# Designing a minibinder against a Micromonosporaceae GNAT superfamily N-acetyltransferase

The target is a GNAT superfamily N-acetyltransferase from Micromonosporaceae.

Target sequence: MNGSSTPRPRRATLDDVRSVVYLLELMHDENATARDTGPEDAALLAEILAQTGRELLVIEDPDGRVAGTVDVVITRNLSRNRSPWAIVENLVVRPEERGRGYGRALMEEAARIATAAGCYKIQLVSNNARREAHGLYRSLGFNADVSGFRRYLSPVRHY

Starting minibinder sequence: SDEKLRDAIKKLERILKEGGDPEMIVAVAEVLAKQVKKVEDKENVKEFANRLIRIMESVAKEHPDLKKSAEEIIAFLREVKKEKLAQ

Co-folded model of the target and the binder:
Amino acid sequence: MNGSSTPRPRRATLDDVRSVVYLLELMHDENATARDTGPEDAALLAEILAQTGRELLVIEDPDGRVAGTVDVVITRNLSRNRSPWAIVENLVVRPEERGRGYGRALMEEAARIATAAGCYKIQLVSNNARREAHGLYRSLGFNADVSGFRRYLSPVRHY
Amino acid sequence: SDEKLRDAIKKLERILKEGGDPEMIVAVAEVLAKQVKKVEDKENVKEFANRLIRIMESVAKEHPDLKKSAEEIIAFLREVKKEKLAQ
Repeated sequence: MNGSSTPRPRRATLDDVRSVVYLLELMHDENATARDTGPEDAALLAEILAQTGRELLVIEDPDGRVAGTVDVVITRNLSRNRSPWAIVENLVVRPEERGRGYGRALMEEAARIATAAGCYKIQLVSNNARREAHGLYRSLGFNADVSGFRRYLSPVRHY
Repeated sequence: SDEKLRDAIKKLERILKEGGDPEMIVAVAEVLAKQVKKVEDKENVKEFANRLIRIMESVAKEHPDLKKSAEEIIAFLREVKKEKLAQ
């Protein structure tokens, strides 16, 4: 197997429901195991895939397994000469696949999509404890020169 | 976009052909059917609705326990066609 090149991310499809759910659970619990997904998961993914301005991306490893995902939301805007902005959420790579450039590739594709849509910025909020991810974001041109404020409105299980 | 919806319908057709879970097929089809209501292009409305109706007809034929659910989606899609193609 040749591990020297990083594949290009693609948009998720309905075939990816189990992999995406698993990756999202790993983001909150590194010991998560893949669970069976059912009709409710598939219906929600179908809704997400149909959302205007929503781009759910996945990246495959050389064996064709889904190794990581990122979610991109492009929001229409009446400001900035009506230029939209992009918000990134849920960047996660399987722990055993880290260090292979997948996170960078996902973020680069998110930025390319946002740029093509005319976005004047792409933004995210990251937990202060995620220092390795912060290094990636800075290397991609993100800066942290503004304050982020977050309020939790209800208890929500993270899986 | 219409292309995202077309791609989703194509995937659902493949899942049906491969013997996928009929409950999942109905659940997804219901979501996609509601998205057809948002389509502006009349030819795309016709195409998307007809493809989803054919999927639901197959489910109703092969899975009696889901026949009622499938027929409800078919009725919804026929009403969407009526409304959108009359505009």

All structures and effects described here come from a computational model and, however plausible, have not been checked by experiment.

## 1. K to S at position 11 and M to I at position 24

Together, these substitutions are predicted to boost binding. The starting design cannot be placed reliably on the target, whereas this variant settles into a defined position. S11, on the binder's first helix, rests against the target's L14, and I24, on the second helix, lies against the target's G38 and P39.

A small serine may fit beside leucine more easily than a long, charged lysine, and isoleucine offers a compact nonpolar surface to the glycine and proline. Either change could be responsible. The variant becomes the current lead.

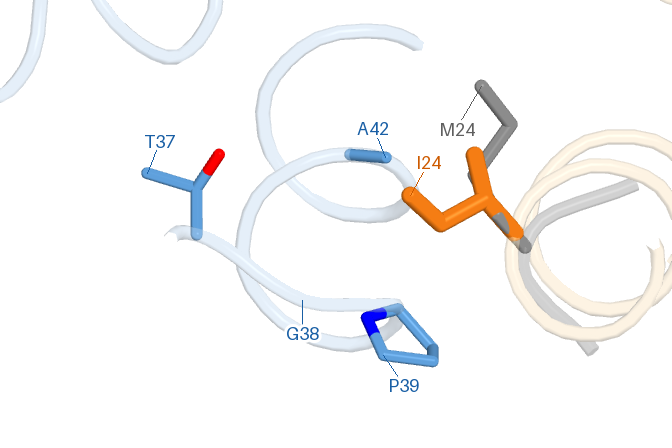
M to I at position 24 near the target's T37, G38, P39 and A42, with the old side chain in gray, the new one in orange and target residues in blue. Each close-up shows one of several predicted models, with close polar atoms joined by dashes; the text goes by what most predictions agree on, which may be fewer bonds.

## 2. S to R at position 1

Predicted binding is essentially unchanged. S1, at the binder's N-terminus, only grazes the target's A50 and T52, and the arginine finds no lasting partner. The terminus seems to contribute little with either residue, and serine stays.

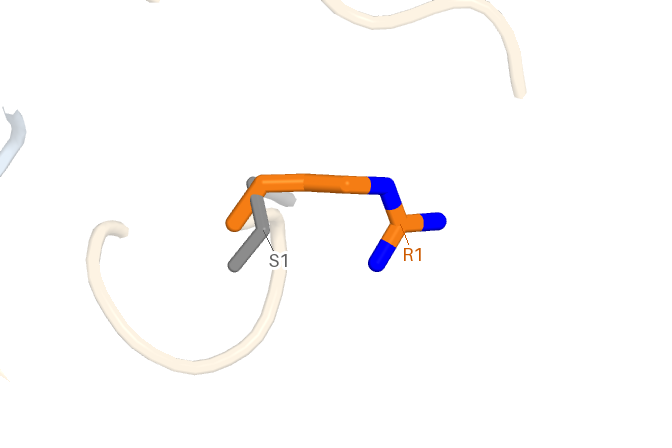
S to R at position 1, with no target residue near enough to be drawn.

## 3. R to Y at position 14

Tyrosine here is predicted to diminish binding. The binder's R14, on the first helix, forms a salt bridge with the target's D15. Y14 still lies against that aspartate but has no positive charge to offer it. The charge pairing probably matters more than contact alone, and the current lead keeps its arginine.

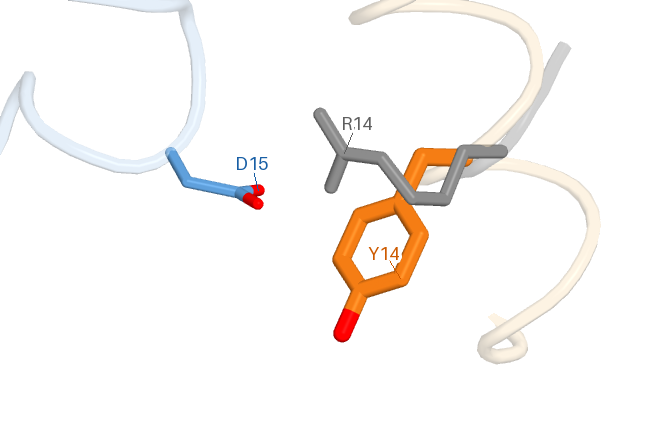
R to Y at position 14, beside the target's D15.

## 4. K to Y at position 4 and I to L at position 24

This pair is predicted to diminish binding sharply, and the model can no longer place the binder with confidence. In the current lead, K4 reaches from the first helix to hydrogen-bond with the backbone of the target's Q51 and R54 and to form a salt bridge with its E55. Tyrosine cannot reproduce that arrangement around a charged amino group.

Leucine at binder position 24 stays hydrophobic but branches differently, which could alter the fit against the target's G38 and P39. The two effects cannot be separated, and neither substitution is kept.

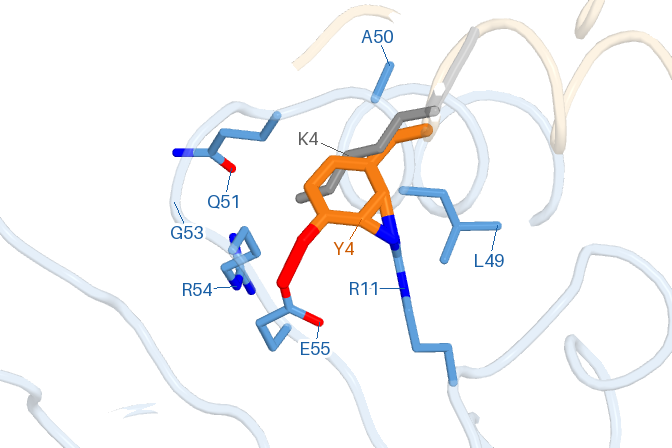
K to Y at position 4, with target residues including Q51, R54 and E55.

## 5. K to S at position 4 and E to F at position 23

A large drop in binding is predicted, again with no reliable placement. Serine is uncharged and probably too short to reach the target's Q51, R54 and E55 as lysine does. The binder's E23, on the second helix, only brushes the target's P39, so there is less contact to lose there. That makes the missing lysine the likelier cause, although phenylalanine may contribute. The current lead stands.

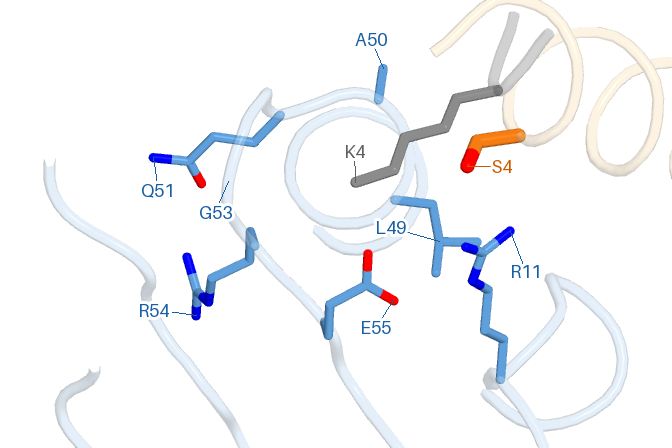
K to S at position 4, near the target's Q51, R54 and E55 and their neighbors.

## 6. K to L at position 4 and S to R at position 11

These substitutions are predicted to diminish binding severely, leaving the binder without a defined position. Leucine's side chain can make neither the hydrogen bonds nor the salt bridge of K4. Arginine, meanwhile, puts a long cationic side chain back where S11 meets the target's L14, recalling the lysine of the starting design. Either could be disruptive, and both are discarded.

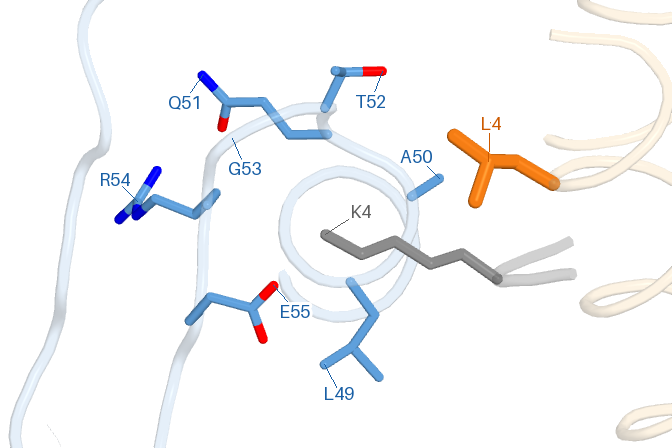
K to L at position 4, alongside target residues L49 through E55.

## 7. E to Y at position 23

The model predicts about the same binding as for the current lead. Tyrosine skims the target's P39 just as glutamate does, so this peripheral position appears to need no negative charge and to gain nothing from a ring. Its tolerance of tyrosine strengthens the suspicion that losing K4, rather than adding F23, undermines variant 5. E23 is retained.

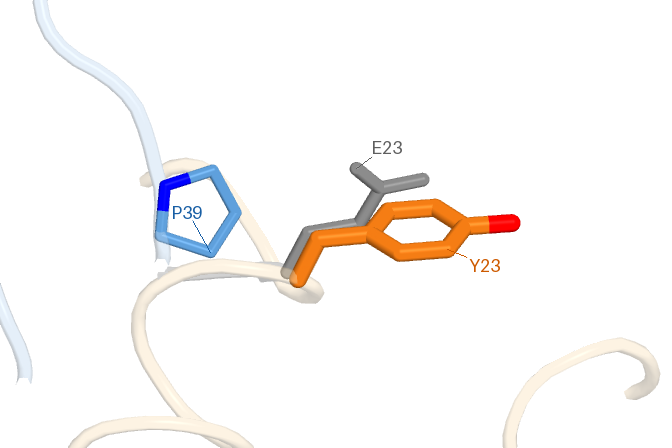
E to Y at position 23, next to the target's P39.

## 8. L to V at position 5 and L to H at position 16

The combination is predicted to boost binding. Both positions lie on the binder's first helix, and neither makes a sustained contact with the target before or after, so the contacts do not explain the gain. An indirect effect on how the helix sits is possible. The variant becomes the current lead, carrying both substitutions forward.

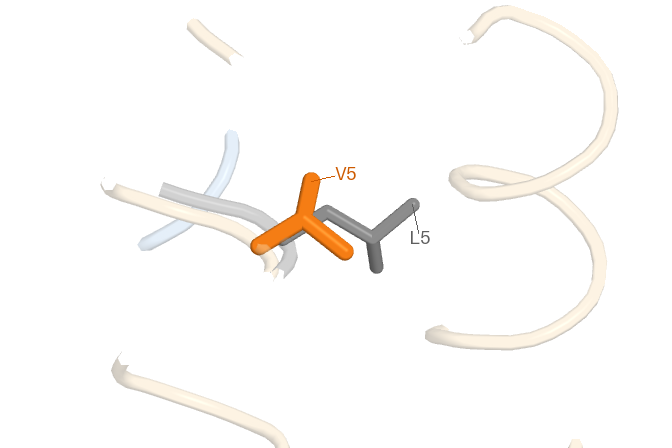
L to V at position 5, with no target residue in drawing range.

## 9. I to V at position 15 and L to V at position 32

Shortening these two side chains is predicted to diminish binding. The binder's I15, on the first helix, sits against the target's L14, while V15 loses that contact and only grazes the target's D15. On the second helix, L32 has a slight contact with the target's A46 that V32 does not maintain.

Each valine is one carbon smaller than the residue it replaces, and the loss of nonpolar contact plausibly accounts for the decline, though the share of each is unknown. I15 and L32 remain.

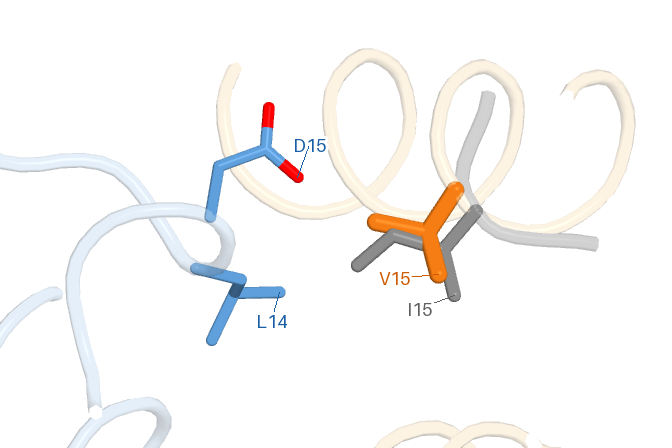
I to V at position 15, near the target's L14 and D15.

## 10. K to A at position 37

This substitution leaves predicted binding much as it was. Neither lysine nor alanine at this point on the second helix makes a persistent contact with the target, so the charge appears dispensable. With nothing gained, the current lead is unchanged.

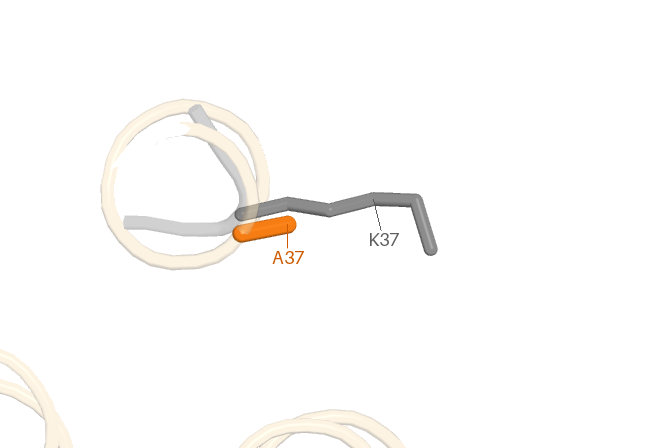
K to A at position 37, with no target residue close enough to appear.

## 11. L to R at position 12

Arginine is predicted to diminish binding drastically, and the complex loses its defined geometry. The binder's L12, on the first helix, makes only light contact with the target's L14, which seems too little to explain so large an effect. More likely, a bulky charged group disturbs the nonpolar surroundings of that target leucine, or the packing between the binder's own helices. L12 stays.

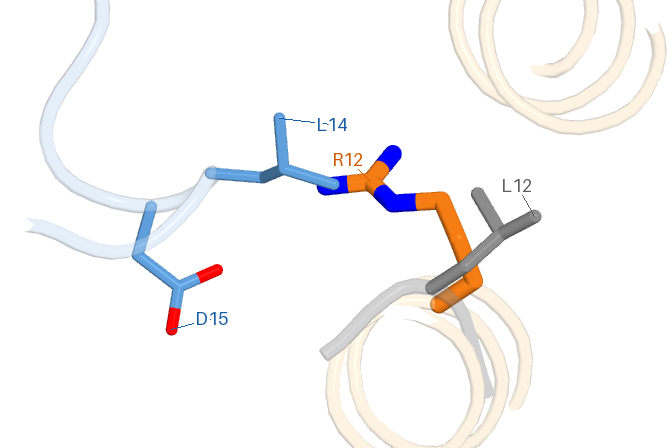
L to R at position 12, with the target's L14 and D15.

## 12. E to H at position 23 and V to N at position 31

Binding is predicted to fall steeply, with no dependable placement on the target. The binder's V31, on the second helix, nestles against A43, A46 and E47 on a target helix. Asparagine brings a polar amide to the two alanines, whose methyl groups cannot hydrogen-bond with it.

Since binder position 23 barely reaches the target's P39 and tolerates tyrosine, N31 is the stronger suspect, though histidine is not tested alone. Neither is adopted.

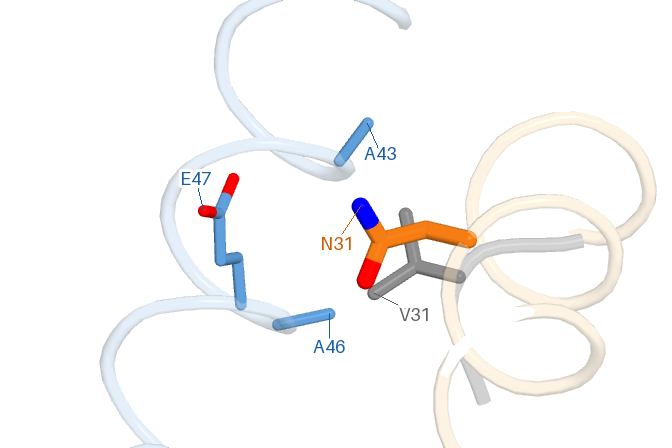
V to N at position 31, facing the target's A43, A46 and E47.

## 13. R to Q at position 14 and L to R at position 32

For this variant the model predicts greatly diminished binding and finds no convincing arrangement of the complex. Glutamine cannot make the binder's salt bridge to the target's D15, a loss that also accompanies the decline in variant 3. Arginine adds charge where L32 lightly touches the target's A46, perhaps upsetting a nonpolar region. Both may contribute, and the current lead is kept.

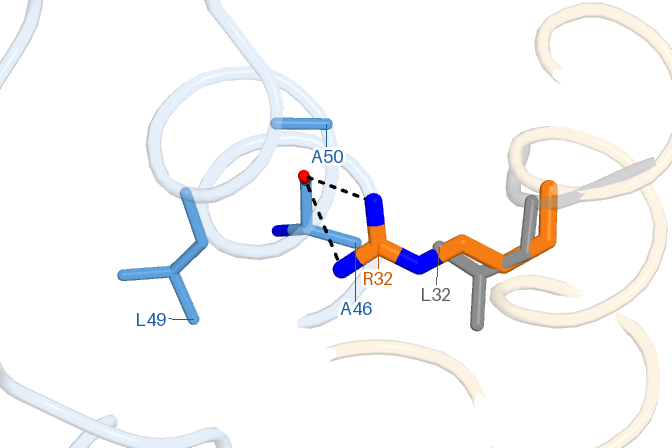
L to R at position 32, near the target's A46, L49 and A50.

## 14. K to Y at position 4 and V to L at position 31

The two substitutions are predicted to diminish binding heavily, and the binder again has no settled position. In the current lead, K4 leans on the target's A50 in addition to engaging Q51, R54 and E55. Leucine at binder position 31 preserves hydrophobicity but may be too large for valine's place against the target's A43, A46 and E47.

Every variant lacking K4 fares this badly, which suggests the lysine is important, although each also carries a second change. Both substitutions are dropped.

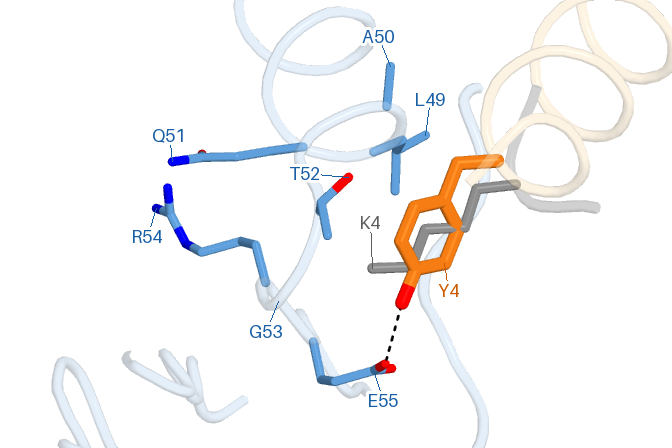
K to Y at position 4, set against target residues L49 through E55.

## 15. A to I at position 8

Isoleucine is predicted to boost binding substantially. The binder's A8, on the first helix, only just reaches the target's L14, whereas I8 fits against L14, L49 and A50 together. The larger side chain apparently fills a hydrophobic space between two target helices that alanine leaves open. As the only change, it can be credited with the gain, and the variant becomes the current lead.

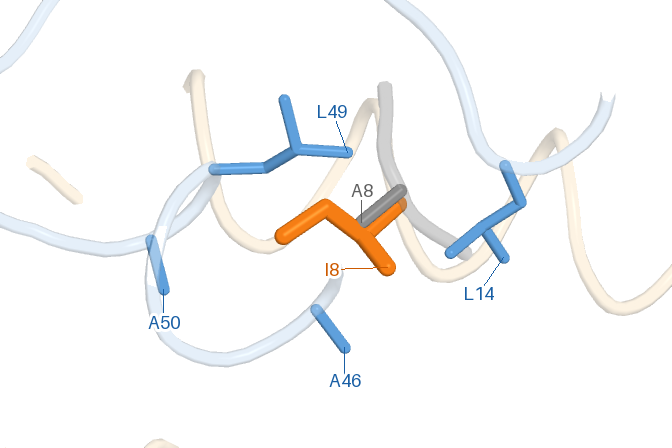
A to I at position 8, among the target's L14, A46, L49 and A50.

## The final design and what the target favors

Variant 15 is the best design overall, with a confidently modeled interface and far stronger predicted binding than the start. It carries V5, I8, S11, H16 and I24.

Final sequence: SDEKVRDIIKSLERIHKEGGDPEIIVAVAEVLAKQVKKVEDKENVKEFANRLIRIMESVAKEHPDLKKSAEEIIAFLREVKKEKLAQ

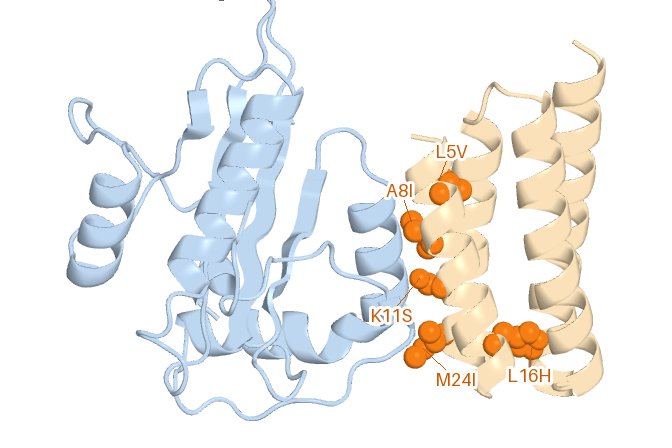
The whole final complex, with the target in pale blue, the binder in pale orange and side chains that differ from the start as orange spheres.

The predictions favor a largely nonpolar interface built from two binder helices. The target's L14 is its hub, contacted by the binder's I8, S11, L12, I15 and V28. Position 8 has the clearest preference, for a hydrophobic side chain large enough to reach the target's L49 and A50 too. A small residue appears to suit position 11, and full-sized aliphatic ones positions 12 and 15.

On the second helix, compact nonpolar side chains seem to suit the target's small residues: I24 meets G38 and P39, A27 meets P39, V28 meets A42, and V31 meets A43, A46 and E47. The binder's Q35 extends this surface to the target's A50.

Two positive charges on the binder complete the interface: K4, for the target's E55 and the backbone of Q51 and R54, and R14, for the target's D15. The predictions argue against removing either, and against arginine at binder position 12. Less certainly, because the changes come in pairs, they disfavor long charged residues at 11 and 32, trimming 15 and 32, leucine at 24, and polar or larger residues at 31. The single substitutions tried at binder positions 1, 23 and 37 make little predicted difference.